Interviewer: The target is NADH-quinone oxidoreductase subunit NuoE: MLDEEDEVFKEVLSSFPARRRYLIRILQTVQHKLGYLPEEGMEKVAQHVGISEAEIFGVATFYNQFRFVPLGKYHIVVCMGTACHTMGGQLILDGFERELEVKVGGVTPDRQYSLERVGCIGCCTKAPVVVINGVIYPKMTPYKVTEVLAALRDKDTEVSEEAQ

The starting binder is: GQDFTEDEIKKILEEAKKFYKKMIKYMKKNGIYNVKYLSKKELKKLKQYNKLVIIAFQKWLLSD

Here is the predicted structure of the unmutated complex.
């Protein structure tokens, strides 16, 4: 476990009483600060709240808000609500899966991209919708999937050239 | 239904810990960031362990 991650655990645990009732809030705070729950840190949480490590994992895996693997730099969320699904949201999801070579719920090996699907977000007139790191991409098509990914790659290349 | 002895609870918790750590290693290797995206077979096994761990946890709570 990285030293920075260890310091976050020390900070978070010192800010909560050593009681079982704070377990969810401790896990939420760690994930907020680190973006995920390092598996190596679960022993420290267990020691703090006075339960077994198995019980920590049981709680953390029961609530599907928690993750033990970081998201990608660009977290791509495909809306699969009724309007988006009717207007071809599955084709958009398939396009991202094909281009990124990951299934929904996966992160690319280089940790640049992760892919999620969600239910309706209430933007029926903008369907099909994709959200990437909070930015809304309306009226998506399979062709735009390729364009969006190319634009993200160009953004990374531009930053690298400026740094030289 | 059946009550577990303290030795049986300890064994259940140790086996569950091994399962969770193996599952997390598998998820890291395959780039799966959340348990909800595991296969139906994997999720069934996860739910079985979670049920056993919850029973053990509730017993510890009552003993206090």
């Amino acid at each position: 476990m990285l030293d920075e991650e260890d310091e976050v655990f020390k900070e978070v645990l010192s800010s909560f009483p050593a009681r079982r009732r704070y377990l969810i809030r401790i896990l939420q705070t760690v994930q907020h600060k680190l973006g995920y729950l390092p598996e190596e840190g679960m022993e420290k949480v267990a020691q703090h709240v006075g339960i077994s490590e198995a019980e920590i994992f049981g709680v953390a895996t029961f609530y599907n808000q928690f993750r033990f693997v970081p998201l990608g730099k660009y977290h791509i969320v495909v809306c699969m609500g009724t309007a988006c699904h009717t207007m071809g949201g599955q084709l958009i999801l398939d396009g991202f899966e094909r281009e990124l070579e990951v299934k929904v719920g996966g992160v690319t090996p280089d940790r640049q991209y992760s892919l999620e699907r969600v239910g309706c977000i209430g933007c029926c007139t903008k369907a099909p919708v994709v959200v990437i790191n909070g930015v809304i991409y309306p009226k998506m098509t399979p062709y735009k999937v390729t364009e969006v990914l190319a634009a993200l790659r160009d953004k990374d290349t531009e930053v690298s050239e400026e740094a030289q | 239904g059946q009550d577990f002895t303290e030795d049986e609870i300890k064994k259940i918790l140790e086996e569950a810990k091994k399962f969770y750590k193996k599952m997390i290693k598998y998820m890291k290797k395959n780039g799966i960031y959340n348990v909800k995206y595991l296969s139906k077979k994997e999720l069934k096994k996860l739910k079985q362990y979670n049920k056993l761990v919850i029973i053990a946890f509730q017993k510890w709570l009552l003993s206090d």

Designer: Every structure here, and every verdict on whether binding rises, falls or holds, is computed rather than measured.

Interviewer: Binder K17, in helix 1, rests against target E53. What does K17→R do to binding?

Designer: Predicted binding is about unchanged. Arginine keeps the positive charge and the contact with E53, so it seems to offer nothing new. The starting sequence remains the working design.

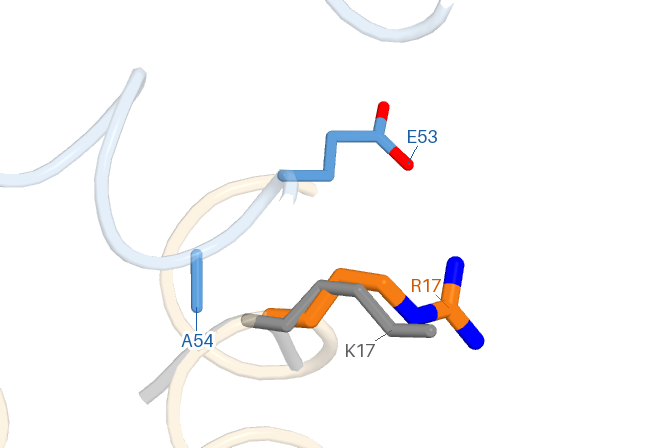
K17→R near target E53 and A54, with the old side chain gray, the new one orange and target residues blue. Each close-up shows one of several predicted models, with close polar atoms joined by dashes; the text goes by what most predictions agree on, which may be fewer bonds.

Interviewer: Binder L13 touches target A54. In the loop, G31 makes a backbone hydrogen bond with target V107, and K36 a salt bridge with E116. Does L13→M + G31→E + K36→L raise binding?

Designer: No, predicted binding falls sharply. Methionine keeps the A54 contact and glutamate pairs with target R111, but leucine cannot bridge to E116. That loss may matter, though no substitution is isolated.

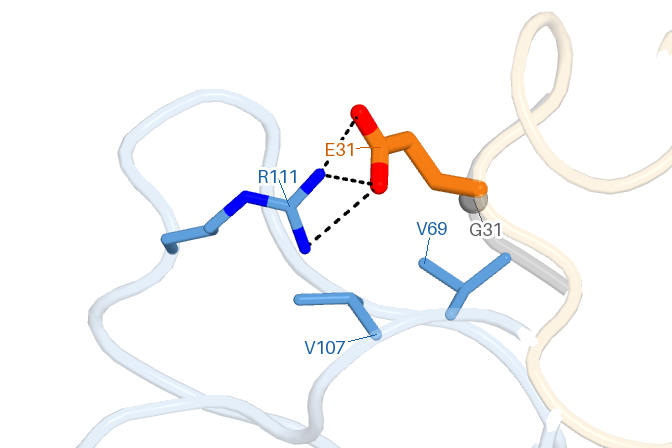
G31→E with target V69, V107 and R111.

Interviewer: Binder K21 pairs with target E39 and E53, and L46 in helix 2 touches T61. With L13 leaving its place on A54 too, would L13→F + K21→E + L46→M leave binding unaffected?

Designer: No, it is expected to drop steeply. Phenylalanine spreads over target S52, A54 and E55, and methionine keeps T61. The likeliest cause is the charge reversal, which removes the salt bridges and puts an acid near E53.

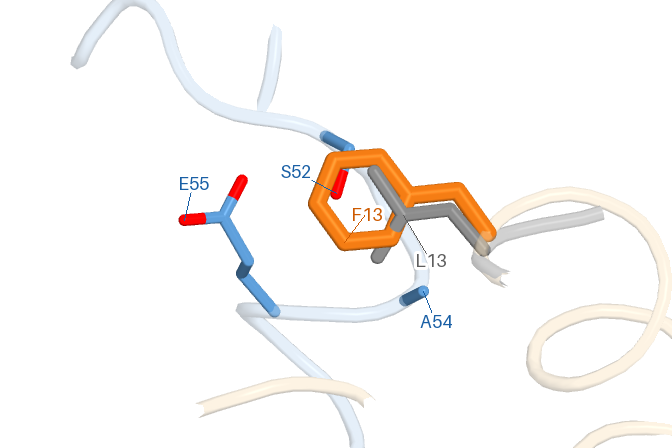
L13→F with target S52, A54 and E55.

Interviewer: Binder Y20, in helix 1, lies against target A54, F57 and G58. Suppose we introduce Y20→M. What happens?

Designer: Predicted binding decreases greatly, with no reliable docked arrangement. Glycine and alanine leave a low patch on the target helix, which a broad ring probably covers better than a flexible chain.

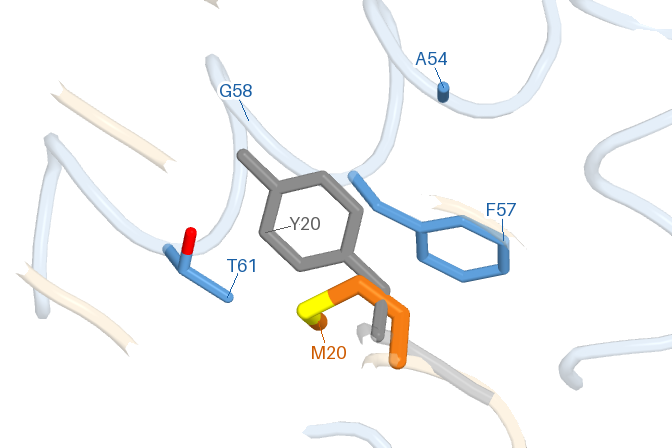
Y20→M with target A54, F57, G58 and T61.

Interviewer: Beside that tyrosine, binder A16 grazes target A54, while A56 grazes E55. What follows from A16→Q + Y20→N + A56→R?

Designer: Binding becomes much weaker in the model. Arginine bridges to E55, but glutamine finds no steady partner and asparagine retains only target F57. Losing the ring plausibly outweighs the new charge pair.

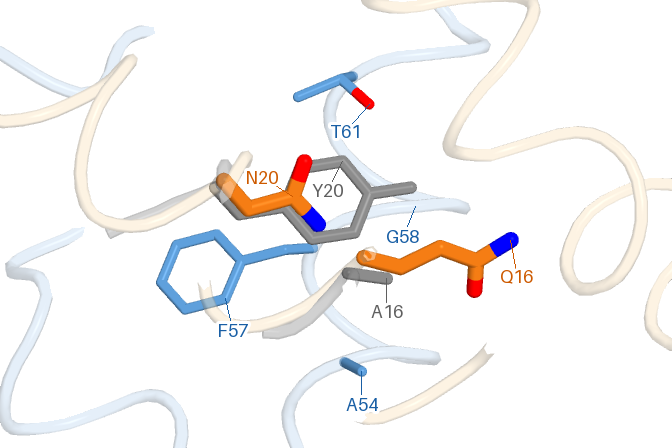
Y20→N and A16→Q with target A54, F57, G58 and T61.

Interviewer: In the binder loop, G31 and N34 bond to the backbone of target V107 and N64 respectively, and Y37 touches V104 and G105. Does G31→A + N34→H + Y37→H strengthen binding?

Designer: It doesn't; predicted binding is flat. Those contacts survive, and the histidines add hydrogen bonds to target F66 and E116. These may merely replace bonds to water. The working design stays.

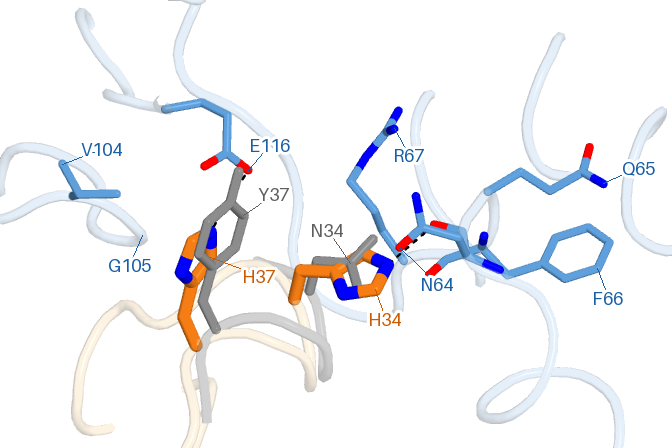
Y37→H and N34→H with target N64, Q65, F66, R67, V104, G105 and E116.

Interviewer: Binder I24, in helix 1, sits against target E39, F57 and F68. Would I24→F leave binding unaffected?

Designer: No, predicted binding rises. Phenylalanine keeps those partners and reaches target M42 and T61, apparently filling a largely hydrophobic hollow more completely. Binder K21 also trades target E53 for E43, and K17 pairs with E53. This becomes the working design.

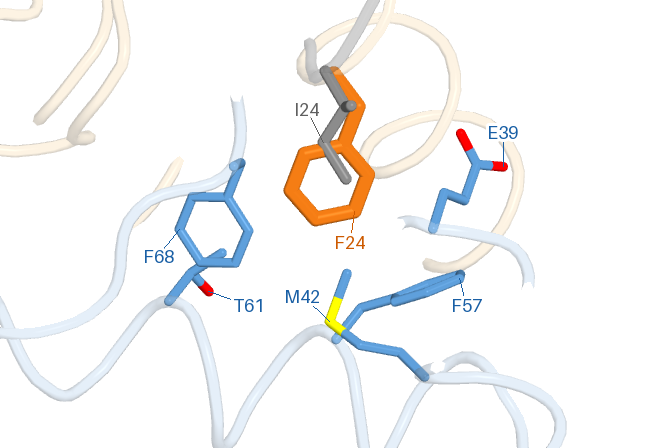
I24→F with target E39, M42, F57, T61 and F68.

Interviewer: Say we introduce L13→Y, where the leucine touches target A54. What happens?

Designer: Computed binding stays put. Tyrosine adds packing and a hydrogen bond with target E55, but those contacts bring no clear benefit, so it isn't adopted here.

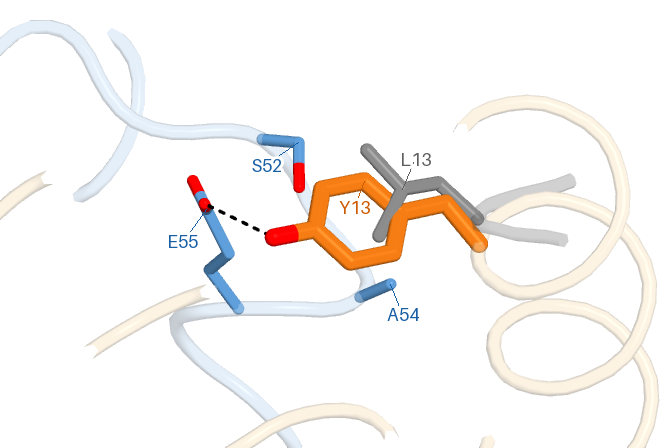
L13→Y with target S52, A54 and E55.

Interviewer: Binder Y20 covers the patch around target G58, K36 pairs with E116, and L46 touches T61. What comes of Y20→K + K36→A + L46→Q?

Designer: Predicted binding becomes far weaker, and no convincing complex forms. Removing the tyrosine could be enough, though the candidate also gives up a positive loop residue and a hydrophobic one.

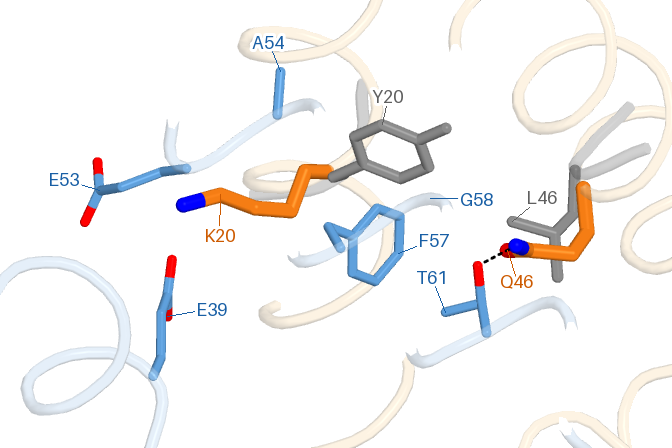
Y20→K and L46→Q with target E39, E53, A54, F57, G58 and T61.

Interviewer: The binder's own F57, in helix 2, leans on target E55. Its L13 touches target A54, and its terminal D64 has no steady partner. Does L13→Y + F57→S + D64→N raise binding?

Designer: It does, by prediction, and all of them enter the working design. Tyrosine covers target S52, A54 and E55, serine hydrogen-bonds to R20 and E55, and asparagine stays unengaged. Binder L61 now meets target R20. A small polar group may suit those charges better than a phenyl ring. L13→Y alone was neutral, but the serine's share isn't isolated.

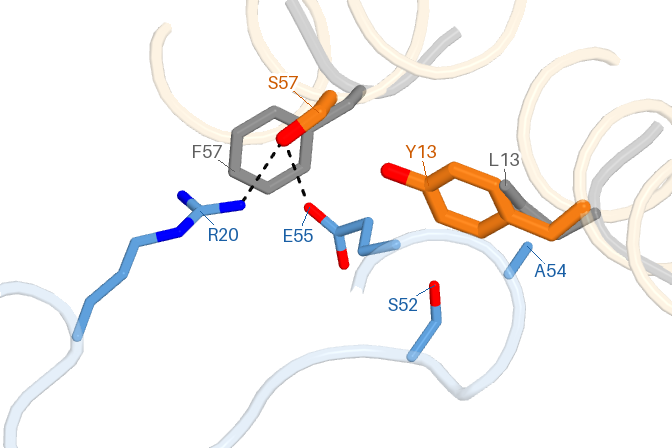
L13→Y and F57→S with target R20, S52, A54 and E55.

Interviewer: Binder Y20 and F24 flank target F57, and L46 touches T61. Would Y20→H + F24→I + L46→G leave binding unaffected?

Designer: No, predicted binding drops heavily, with no dependable placement. Histidine is smaller and more polar than tyrosine, isoleucine undoes an earlier gain, and glycine can loosen a helix. Any could contribute.

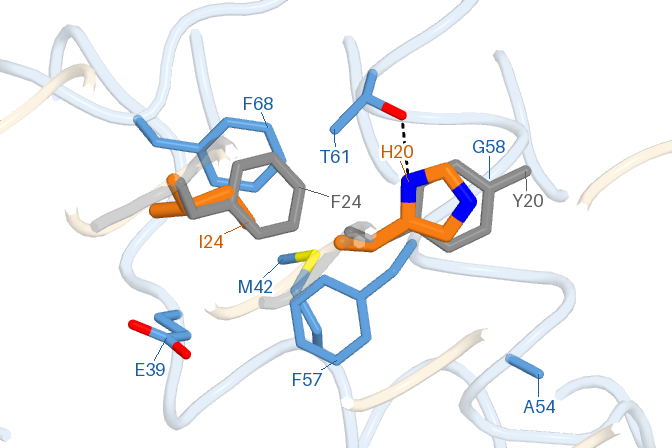
F24→I and Y20→H with target E39, M42, A54, F57, G58, T61 and F68.

Interviewer: Binder Y33 nestles among target residues including V69, L71, H75 and L115. Y37 bonds to the backbone of target R117, and Y13 covers S52, A54 and E55. Suppose we introduce Y13→R + Y33→R + Y37→F?

Designer: Binding is expected to decrease. Binder R13 pairs with E55, but R33 loses H75 and L115 and brings its charge near target R67. Phenylalanine lacks the hydroxyl and loses the R117 bond. The loop changes look the likelier causes.

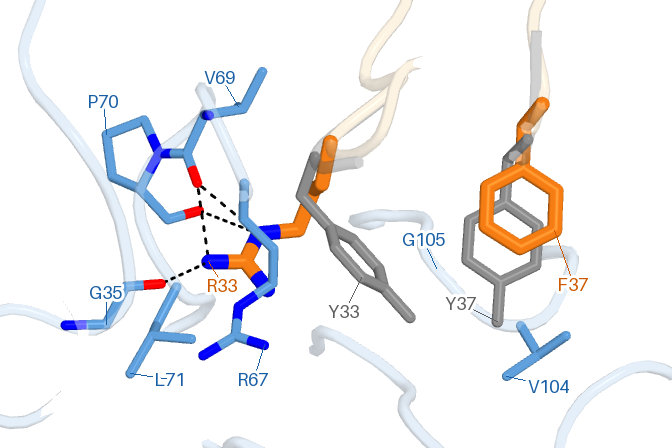
Y33→R and Y37→F with target G35, R67, V69, P70, L71, V104 and G105.

Interviewer: Binder K17 currently forms a salt bridge with target E53. What does K17→V do?

Designer: Essentially nothing to predicted binding. Valine touches target E53 and A54, so the bridge seems dispensable, or the packing compensates. The working design keeps lysine.

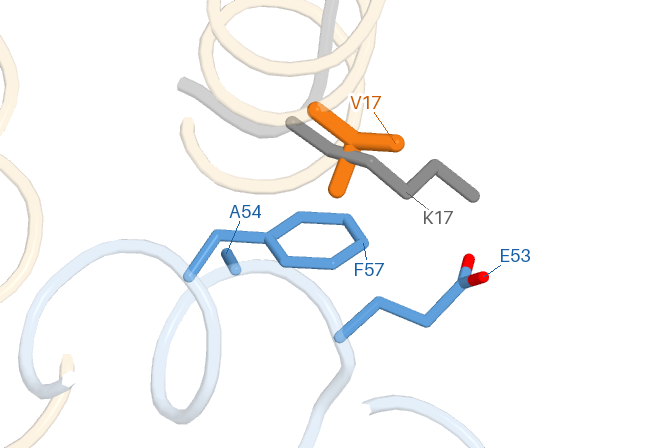
K17→V with target E53, A54 and F57.

Interviewer: Binder Y13 covers the area around target A54, F24 fills the hollow by M42, and Y33 lies among V69, L71 and H75. Does Y13→N + F24→L + Y33→G raise binding?

Designer: No, it lowers predicted binding. Asparagine retains only target A54, leucine only F57 and F68, and glycine only a backbone bond to F68. The cost probably reflects lost packing, though it can't be apportioned.

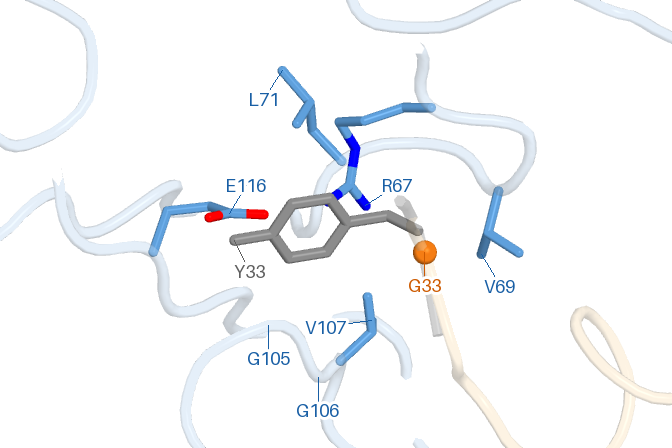
Y33→G with target R67, V69, L71, G105, G106, V107 and E116.

Interviewer: Binder Y20 lies over target G58, while G31 and N34 bond to the backbone at V107, N64 and F66. Would Y20→S + G31→I + N34→S leave binding unaffected?

Designer: No, the model shows a large drop and no trustworthy docking. Serine is presumably too small to replace the ring, and branched isoleucine may strain the loop.

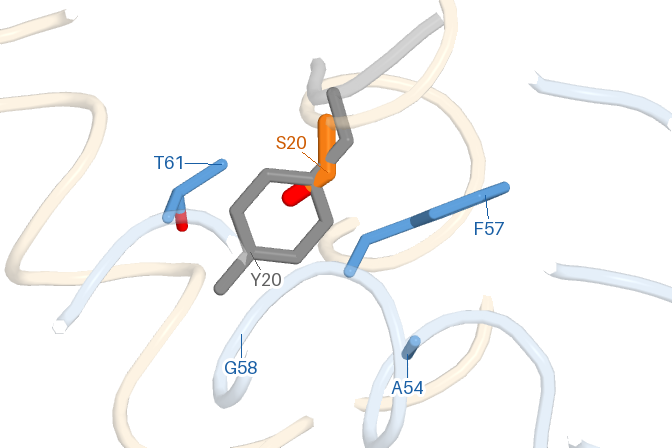
Y20→S, laid onto the earlier design's pose, with target A54, F57, G58 and T61.

Interviewer: Binder K28 and I32 only brush target V69, with I32 also near G105, and Y20 rests on A54, F57 and G58. Say we introduce Y20→L + K28→Y + I32→F?

Designer: Predicted binding decreases sharply, and the binder finds no reliable position. The new rings might crowd the interface, but losing Y20 could explain it alone.

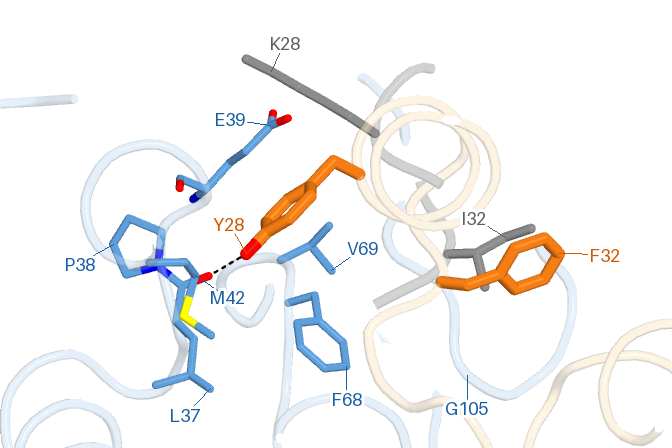
K28→Y and I32→F with target L37, P38, E39, M42, F68, V69 and G105.

Interviewer: Which design comes out best overall?

Designer: The one carrying L13→Y + I24→F + F57→S + D64→N, predicted to bind far better than the start, with a confidently modelled interface: GQDFTEDEIKKIYEEAKKFYKKMFKYMKKNGIYNVKYLSKKELKKLKQYNKLVIIASQKWLLSN

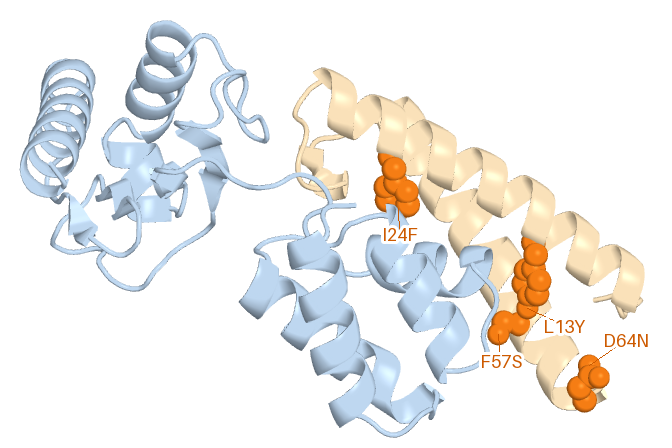
The final complex, with the target pale blue, the binder pale orange and side chains that differ from the start as orange spheres.

Interviewer: What does this target want from a binder?

Designer: The predictions favor aromatic side chains on helix 1: tyrosine at 20 over target A54, F57 and G58, and phenylalanine at 24 between M42, F57 and F68. Every candidate lacking binder Y20 fares far worse, although only methionine appears alone. Position 17 tolerates arginine or valine, and 13 takes leucine or tyrosine.

From combined substitutions, and so less certainly, they favor keeping Y33 in the binder loop, lysines at 21 and 36 facing target glutamates, and a small polar residue at 57 beside target R20 and E55. They argue against shrinking the central rings, or placing an acid at 21 or a positive charge at 33, where like charges await. Extra hydrogen bonds or salt bridges do not reliably improve predicted binding.